The target is a DsrE family protein from a Nitrospinota bacterium.

Target sequence: MAKKLGILLFNGPDSQDVHTAIGLAESALARGVEVDIFMMHKAVLNSAVPALEALADKGARITVCAHNADQLKAARSEKFHYGSQYDHANIVADSDRYLAFV

Starting nanobody, numbered sequentially along the chain: EVQLQASGGGLVQAGGSLRLSCAASGSDFITKIMAWYRQSPGKERELVAKSADGRTTYADSVKGRFTISNDAAKNTVDLQMNSLKPEDTAVYYCNALVVYRAGGVLVYDNVWGQGTQVTVSS

Here is the predicted structure of the unmutated complex.
Amino acid sequence: MAKKLGILLFNGPDSQDVHTAIGLAESALARGVEVDIFMMHKAVLNSAVPALEALADKGARITVCAHNADQLKAARSEKFHYGSQYDHANIVADSDRYLAFV
Amino acid sequence: EVQLQASGGGLVQAGGSLRLSCAASGSDFITKIMAWYRQSPGKERELVAKSADGRTTYADSVKGRFTISNDAAKNTVDLQMNSLKPEDTAVYYCNALVVYRAGGVLVYDNVWGQGTQVTVSS
């Protein structure tokens, strides 16, 4: 039985949040936990952090708010999904535990 | 961590009543949603009743017979089951969406209690 961990990132690269979230996500993946990360607001700028693409390679699903990414001209990656608050709501609804870094 | 404890199950004759209770315990948490689910052998777990934001929702099969109520001060949710039928026989589970802070992170945790058996005989 796989568990699901949802993570919201709100703050941009000036915060340590992305690095803390990556550490938690890596630990969860190592334990067979499914990981969904949603980035919105300034957090879309974390798309430039190379460790996030590496995290996706390890099996995390990373979804970026498309609207915020366009507004803030965030770096794009083929390893990420681009979505909306609808996708965020699904992550919240589907997760056994949900962590909001705000 | 928040834990849920369900109680009040048992054996009852058709037409009878039971009251299930679920208590949430832990430190510094808020319950956002409290609900009762049930599962019969070989079937998927199904929602019976939910209380969220002052609103209640019931499965069609229990409307008019079951009443969910919560006491936020005691962190409890009860399910009053009247006019019980044999098809209500199931393990009943309480469920809560709880919110708390841990190290500066806001945690939304979907917590399940252990089941309590309800058996309705003909």
């Amino acid at each position: 039985m796989a568990k699901k961990l949802g993570i919201l990132l709100f703050n941009g690269p000036d915060s340590q949040d992305v690095h803390t979230a990556i550490g938690l996500a890596e630990s969860a993946l190592a334990r067979g936990v499914e990981v969904d990360i949603f980035m919105m607001h300034k957090a879309v700028l974390n798309s430039a952090v190379p460790a996030l693409e590496a995290l996706a390679d390890k099996g995390a699903r990373i979804t970026v708010c498309a609207h915020n990414a366009d507004q803030l001209k965030a770096a794009r990656s083929e390893k990420f999904h681009y979505g909306s608050q609808y996708d965020h709501a699904n992550i919240v609804a589907d997760s056994d535990r949900y962590l909001a870094f705000v | 961590e928040v834990q849920l404890q369900a109680s009040g199950g048992g054996l009852v004759q058709a037409g009878g009543s039971l009251r299930l209770s679920c208590a949430a315990s832990g430190s510094d948490f808020i319950t956002k949603i409290m609900a009762w689910y049930r599962q019969s052998p070989g079937k998927e777990r199904e929602l019976v009743a939910k209380s969220a934001d002052g609103r209640t929702t019931y499965a069609d099969s229990v409307k008019g017979r079951f009443t969910i109520s919560n006491d936020a001060a005691k962190n409890t949710v009860d399910l009053q089951m009247n006019s019980l039928k044999p098809e209500d026989t199931a393990v009943y589970y309480c469920n809560a969406l709880v919110v708390y802070r841990a190290g500066g992170v806001l945690v939304y945790d979907n917590v399940w209690g252990q089941g309590t058996q309800v058996t309705v005989s003909s």

All structures and binding effects described here come from computation, and none has been measured.

## Round 1: Positions 107, 109 and 110

The Val107Ile + Asp109Lys + Asn110Asp variant is predicted to be a far worse binder than the starting nanobody, which remains the parent sequence. In the binder's CDR3 loop, Val107 rests against target Arg97 and Leu99, Asp109 forms a salt bridge with Arg97, and Asn110 makes a backbone hydrogen bond with target Asp96. The variant has no reliable modelled placement, plausibly because the swaps bring like charges together.

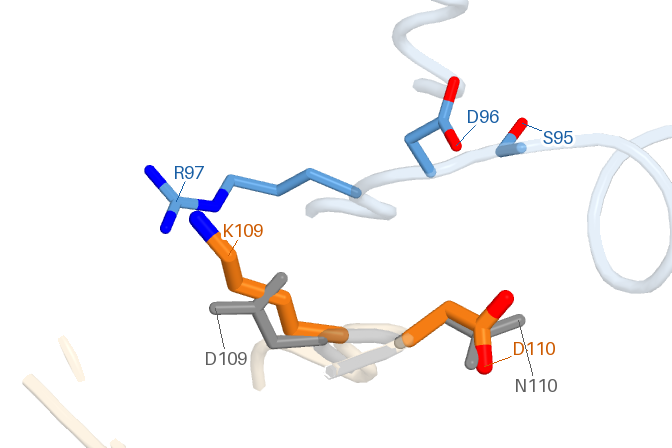
Asn110Asp and Asp109Lys, overlaid on the parent's pose near target Asp96 and Arg97, with old side chains gray, new ones orange and target residues blue. Here and below, any dashes link polar atoms that lie close in one sampled model; the text counts only contacts that most of the models share.

## Round 2: Positions 106, 107 and 109

It would seem that Leu106Val + Val107Ala + Asp109Val leaves predicted affinity far lower. The parent's Leu106, also in CDR3, pairs its backbone with target Ala100. The variant's position is uncertain, but alanine offers target Leu99 less nonpolar surface, and valine cannot form the salt bridge.

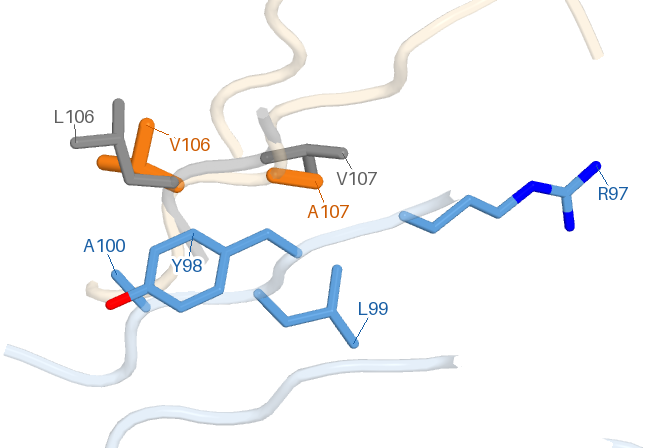
Leu106Val and Val107Ala beside target Arg97, Leu99 and Ala100.

## Round 3: Positions 105 and 108

On this prediction, Val105Asn + Tyr108Met would make binding much weaker. In the parent's CDR3, Val105 nestles against target Leu99 and Phe101, while Tyr108 lies against target Tyr98 and bonds to its backbone. No dependable pose emerges, and polar asparagine may suit the greasy Leu99 and Phe101 patch poorly.

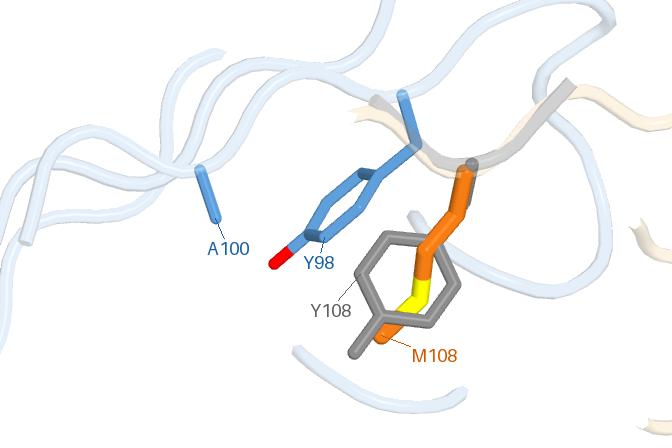
Tyr108Met near target Tyr98 and Ala100.

## Round 4: Positions 105 and 107

It seems from the model that the Val105Ile + Val107Leu variant binds much less strongly than the parent sequence. Both original valines touch target Leu99, and both replacements stay hydrophobic while growing slightly. The variant cannot be placed with confidence, and the contacts do not explain why.

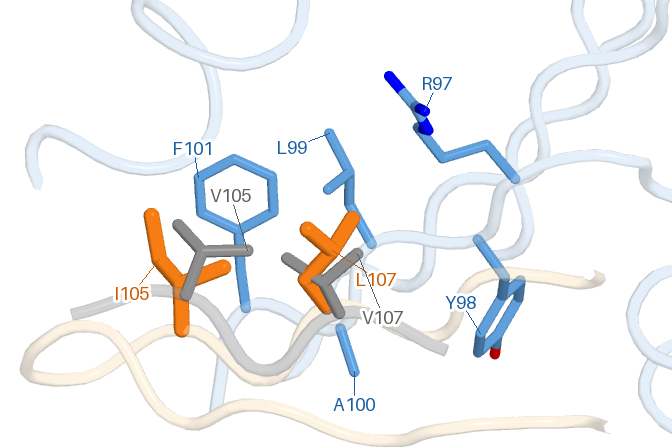
Val107Leu and Val105Ile alongside target Arg97, Leu99 and Phe101.

## Round 5: Positions 100, 105 and 108

Versus the parent sequence, the Tyr100Trp + Val105Pro + Tyr108Trp variant is expected to be the weaker binder. The parent's Tyr100, in CDR3, only grazes target Arg97. The new pose is unresolved, though proline could distort the loop beside target Leu99 and Phe101, and tryptophan could crowd Tyr98.

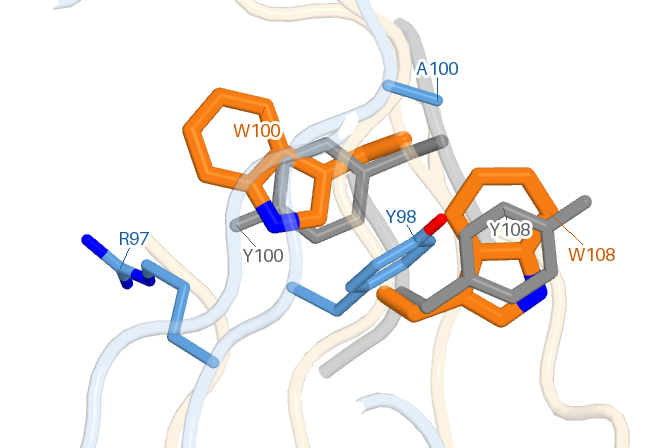
Tyr108Trp and Tyr100Trp near target Arg97 and Tyr98.

## Round 6: Positions 30, 105 and 108

The Ile30Asn + Val105Ile + Tyr108Arg variant is predicted to be a better binder, and it becomes the parent sequence. Arg108 keeps the tyrosine's contacts with target Tyr98 and also reaches target Val92, touching it and hydrogen bonding to its backbone. Ile105 still covers target Leu99 and Phe101, while position 30, in CDR1, makes no lasting contact before or after.

Elsewhere, binder Tyr100 gains a hydrogen bond to target Arg97, and framework Glu1 loses its salt bridge to that residue. Arginine's reach is a plausible benefit, though no swap is tested alone. The tolerance for Ile105 hints that Leu107 was the trouble in round 4.

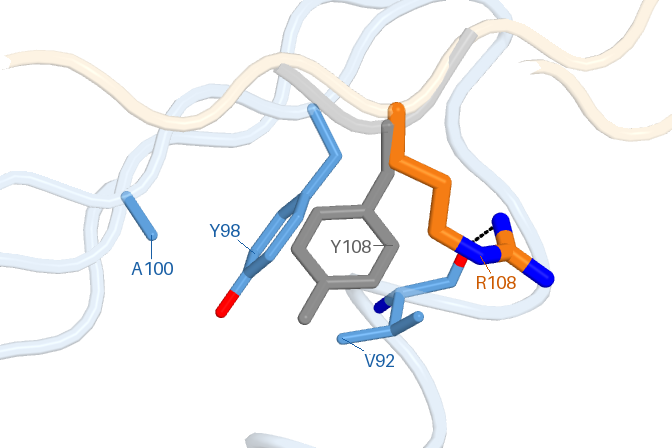
Tyr108Arg beside target Val92 and Tyr98.

## Round 7: Positions 106, 108 and 109

Leu106Phe + Arg108Phe + Asp109Thr appears to leave computed affinity far lower. With no trustworthy pose, it is unclear whether position 106 still pairs with target Ala100. Phenylalanine cannot supply Arg108's side-chain bond to target Val92, and threonine lacks the charge that attracts target Arg97.

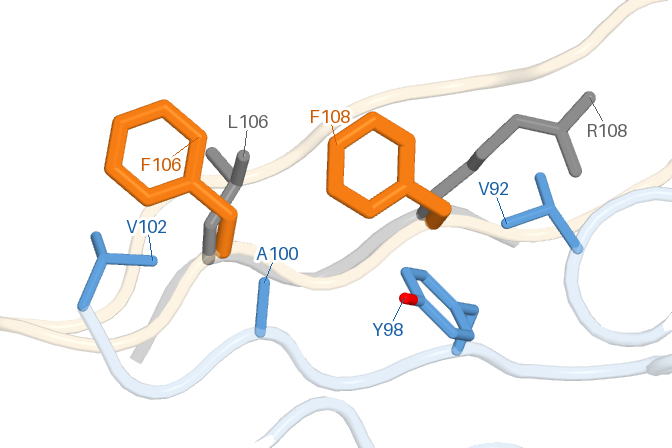
Arg108Phe and Leu106Phe near target Val92, Tyr98 and Ala100.

## Round 8: Positions 100, 105 and 110

On this prediction, Tyr100Phe + Ile105Leu + Asn110Pro would weaken binding greatly. The model settles on no clear arrangement. Phe100 lacks a hydroxyl for target Arg97, leucine reshapes the side chain facing target Leu99 and Phe101, and proline may disrupt the backbone pairing with target Asp96.

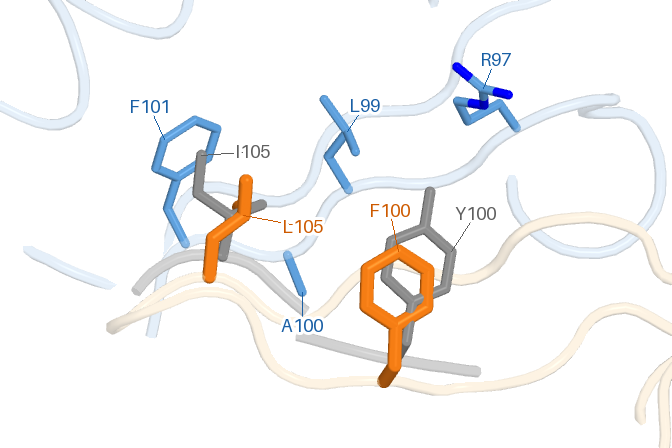
Ile105Leu and Tyr100Phe near target Arg97, Leu99 and Phe101.

## Round 9: Positions 107, 108 and 109

The Val107Trp + Arg108Phe + Asp109Asn variant seems, in the model, to bind far less strongly than the parent sequence. Its placement is doubtful. Tryptophan may be too bulky beside target Arg97 and Leu99, and the other swaps remove the groups that bond to target Val92 and pair charges with Arg97.

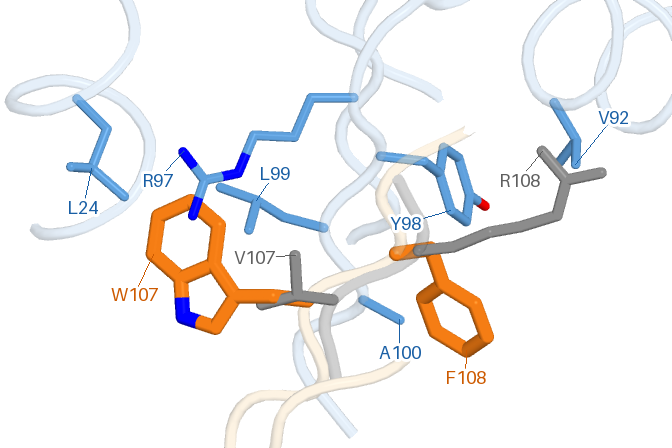
Arg108Phe and Val107Trp among target Val92, Arg97, Tyr98 and Leu99.

## Round 10: Positions 106 and 110

Versus the parent sequence, Leu106Pro + Asn110Ile probably gives a much weaker binder, by this prediction. Both original residues bond through their backbones, to target Ala100 and Asp96 respectively. No firm pose results. Proline has no amide hydrogen to donate, and isoleucine may suit the polar surroundings of Asp96 poorly.

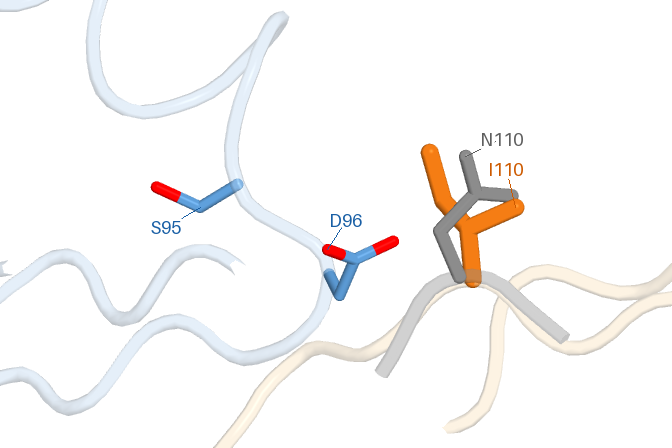
Asn110Ile overlaid on the parent's pose beside target Ser95 and Asp96.

## Round 11: Positions 106 and 108

The Leu106Gln + Arg108Pro variant is computed to be a far worse binder than the parent sequence. It finds no convincing position on the target. Glutamine could in principle keep the backbone bond to target Ala100, but proline likely breaks the pairing with target Tyr98 and cannot reach Val92.

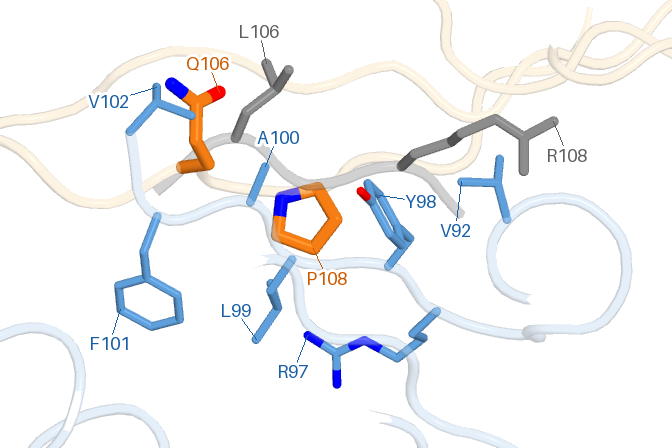
Arg108Pro and Leu106Gln near target Val92, Tyr98 and Ala100.

## Round 12: Positions 32 and 110

It would seem that Lys32Leu + Asn110Lys leaves predicted affinity higher, and both swaps join the parent sequence. Lys110 retains the backbone bond to target Asp96, leans against that residue, and adds hydrogen bonds to the backbones of target Ala93 and Ser95. Binder Asp109 now also presses against target Arg97, while binder Tyr100 loses its hydrogen bond there.

Position 32, in CDR1, has no steady contact either way. Lysine's long, positive side chain at 110 is therefore the likelier contributor, although it is not tested alone.

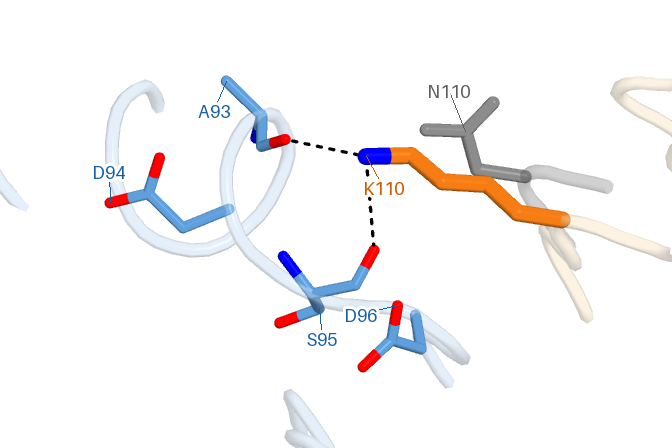
Asn110Lys beside target Ala93, Ser95 and Asp96.

## Round 13: Positions 105 and 109

On this prediction, Ile105Val + Asp109Arg would make binding far weaker. The pose becomes uncertain. Valine already sat against target Leu99 and Phe101 in the starting design, so suspicion falls mainly on arginine, which would repel target Arg97 where aspartate attracted it.

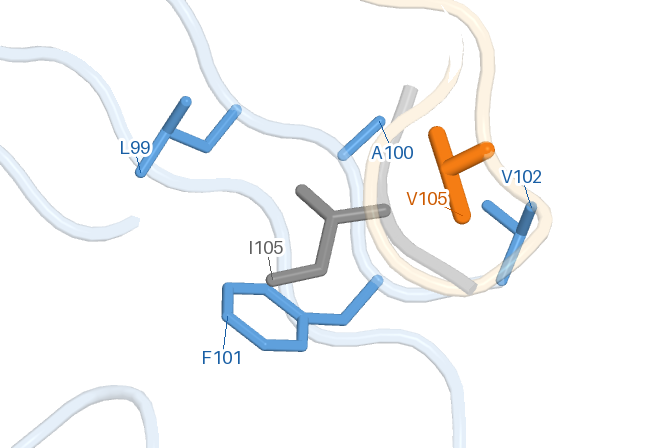
Ile105Val overlaid on the parent's pose near target Leu99 and Phe101.

## Round 14: Positions 104, 106 and 109

The model suggests that Gly104Met + Leu106Met + Asp109Arg binds much less strongly than the parent sequence. The parent's Gly104, in CDR3, just brushes target Ala100, which Leu106 holds by a backbone bond. Without a credible pose the methionines are hard to judge, and repulsion from target Arg97 is again plausible.

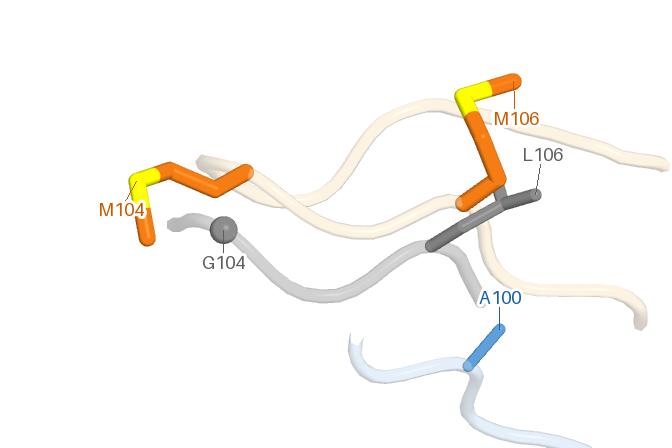
Leu106Met and Gly104Met near target Ala100.

## Round 15: Positions 100, 105 and 106

Versus the parent sequence, Tyr100Val + Ile105Val + Leu106Val is expected to be much the weaker binder. Val106 keeps the backbone bond to target Ala100, but Val105 touches only target Phe101, losing Leu99. Val100 gives up the faint contact with target Arg97, and binder Arg108 loses its hydrogen bond to target Val92. Together, the smaller side chains may loosen the loop's fit.

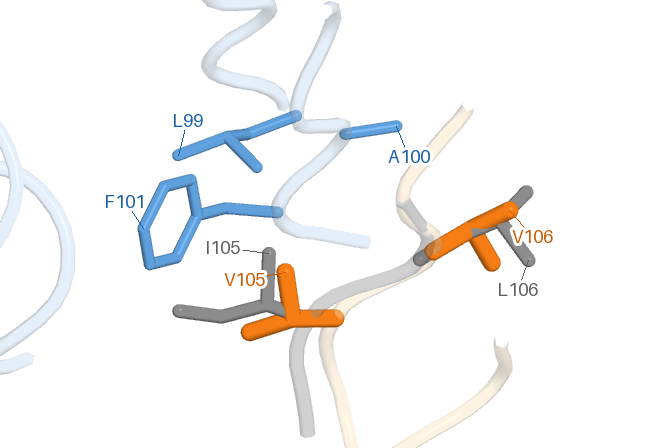
Ile105Val and Leu106Val beside target Leu99, Ala100 and Phe101.

## Round 16: Positions 104, 106 and 109

The Gly104Lys + Leu106Arg + Asp109Glu variant is predicted to be a better binder than the parent sequence, and is carried forward. Where glycine only skimmed target Ala100, Lys104 forms a salt bridge with target Asp17. Arg106 keeps the backbone bond to Ala100 and adds contact with target Val102, while Glu109 preserves the salt bridge and close fit with target Arg97.

Binder Val107 slips away from Arg97, and Lys110 loses its bond to target Ser95. The new contacts presumably outweigh these losses, though the credit cannot be divided among the swaps.

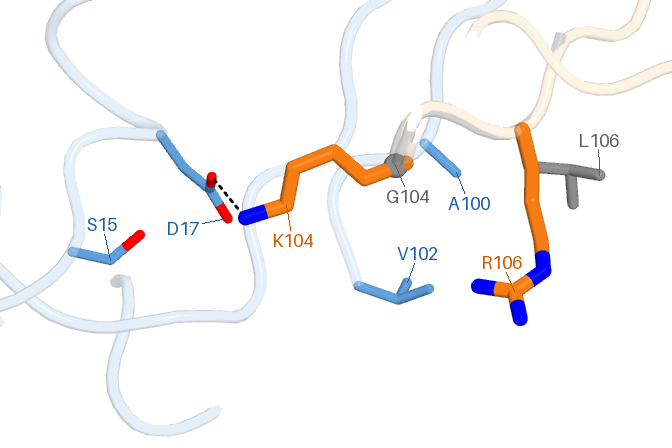
Leu106Arg and Gly104Lys near target Asp17, Ala100 and Val102.

## What this target wants

The best design is the round 16 variant, with a confidently modelled interface and far stronger predicted binding than the start. It carries Ile30Asn + Lys32Leu + Gly104Lys + Val105Ile + Leu106Arg + Tyr108Arg + Asp109Glu + Asn110Lys.

Final sequence: EVQLQASGGGLVQAGGSLRLSCAASGSDFNTLIMAWYRQSPGKERELVAKSADGRTTYADSVKGRFTISNDAAKNTVDLQMNSLKPEDTAVYYCNALVVYRAGKIRVREKVWGQGTQVTVSS

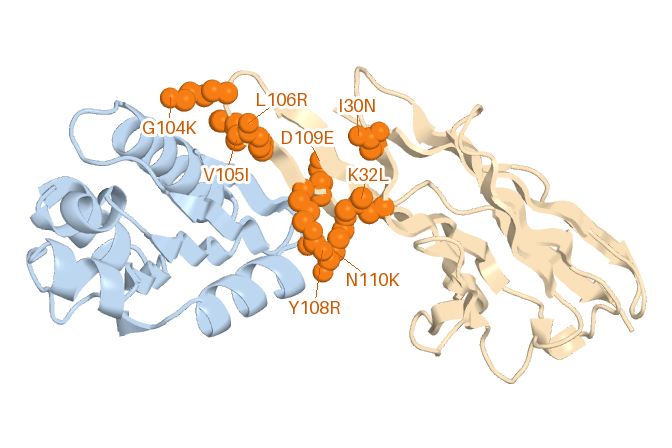
The final complex, with the target pale blue, the binder pale orange and side chains that differ from the start as orange spheres.

The predictions favor a CDR3 that runs along the target's strand, with binder positions 106, 108 and 110 bonding backbone to backbone with target Ala100, Tyr98 and Asp96. Long, positive side chains suit these positions: Arg106 reaches target Val102, Arg108 reaches Val92, and Lys110 reaches Ala93.

Between them, the predictions favor Ile105 against target Leu99 and Phe101, Val107 against Leu99, and an acid at 109 facing Arg97. Lys104 extends the interface to target Asp17.

They argue against proline in this stretch, a neutral or positive residue at 109, and replacing Val107. Every swap came with others, so these preferences are inferences from combinations.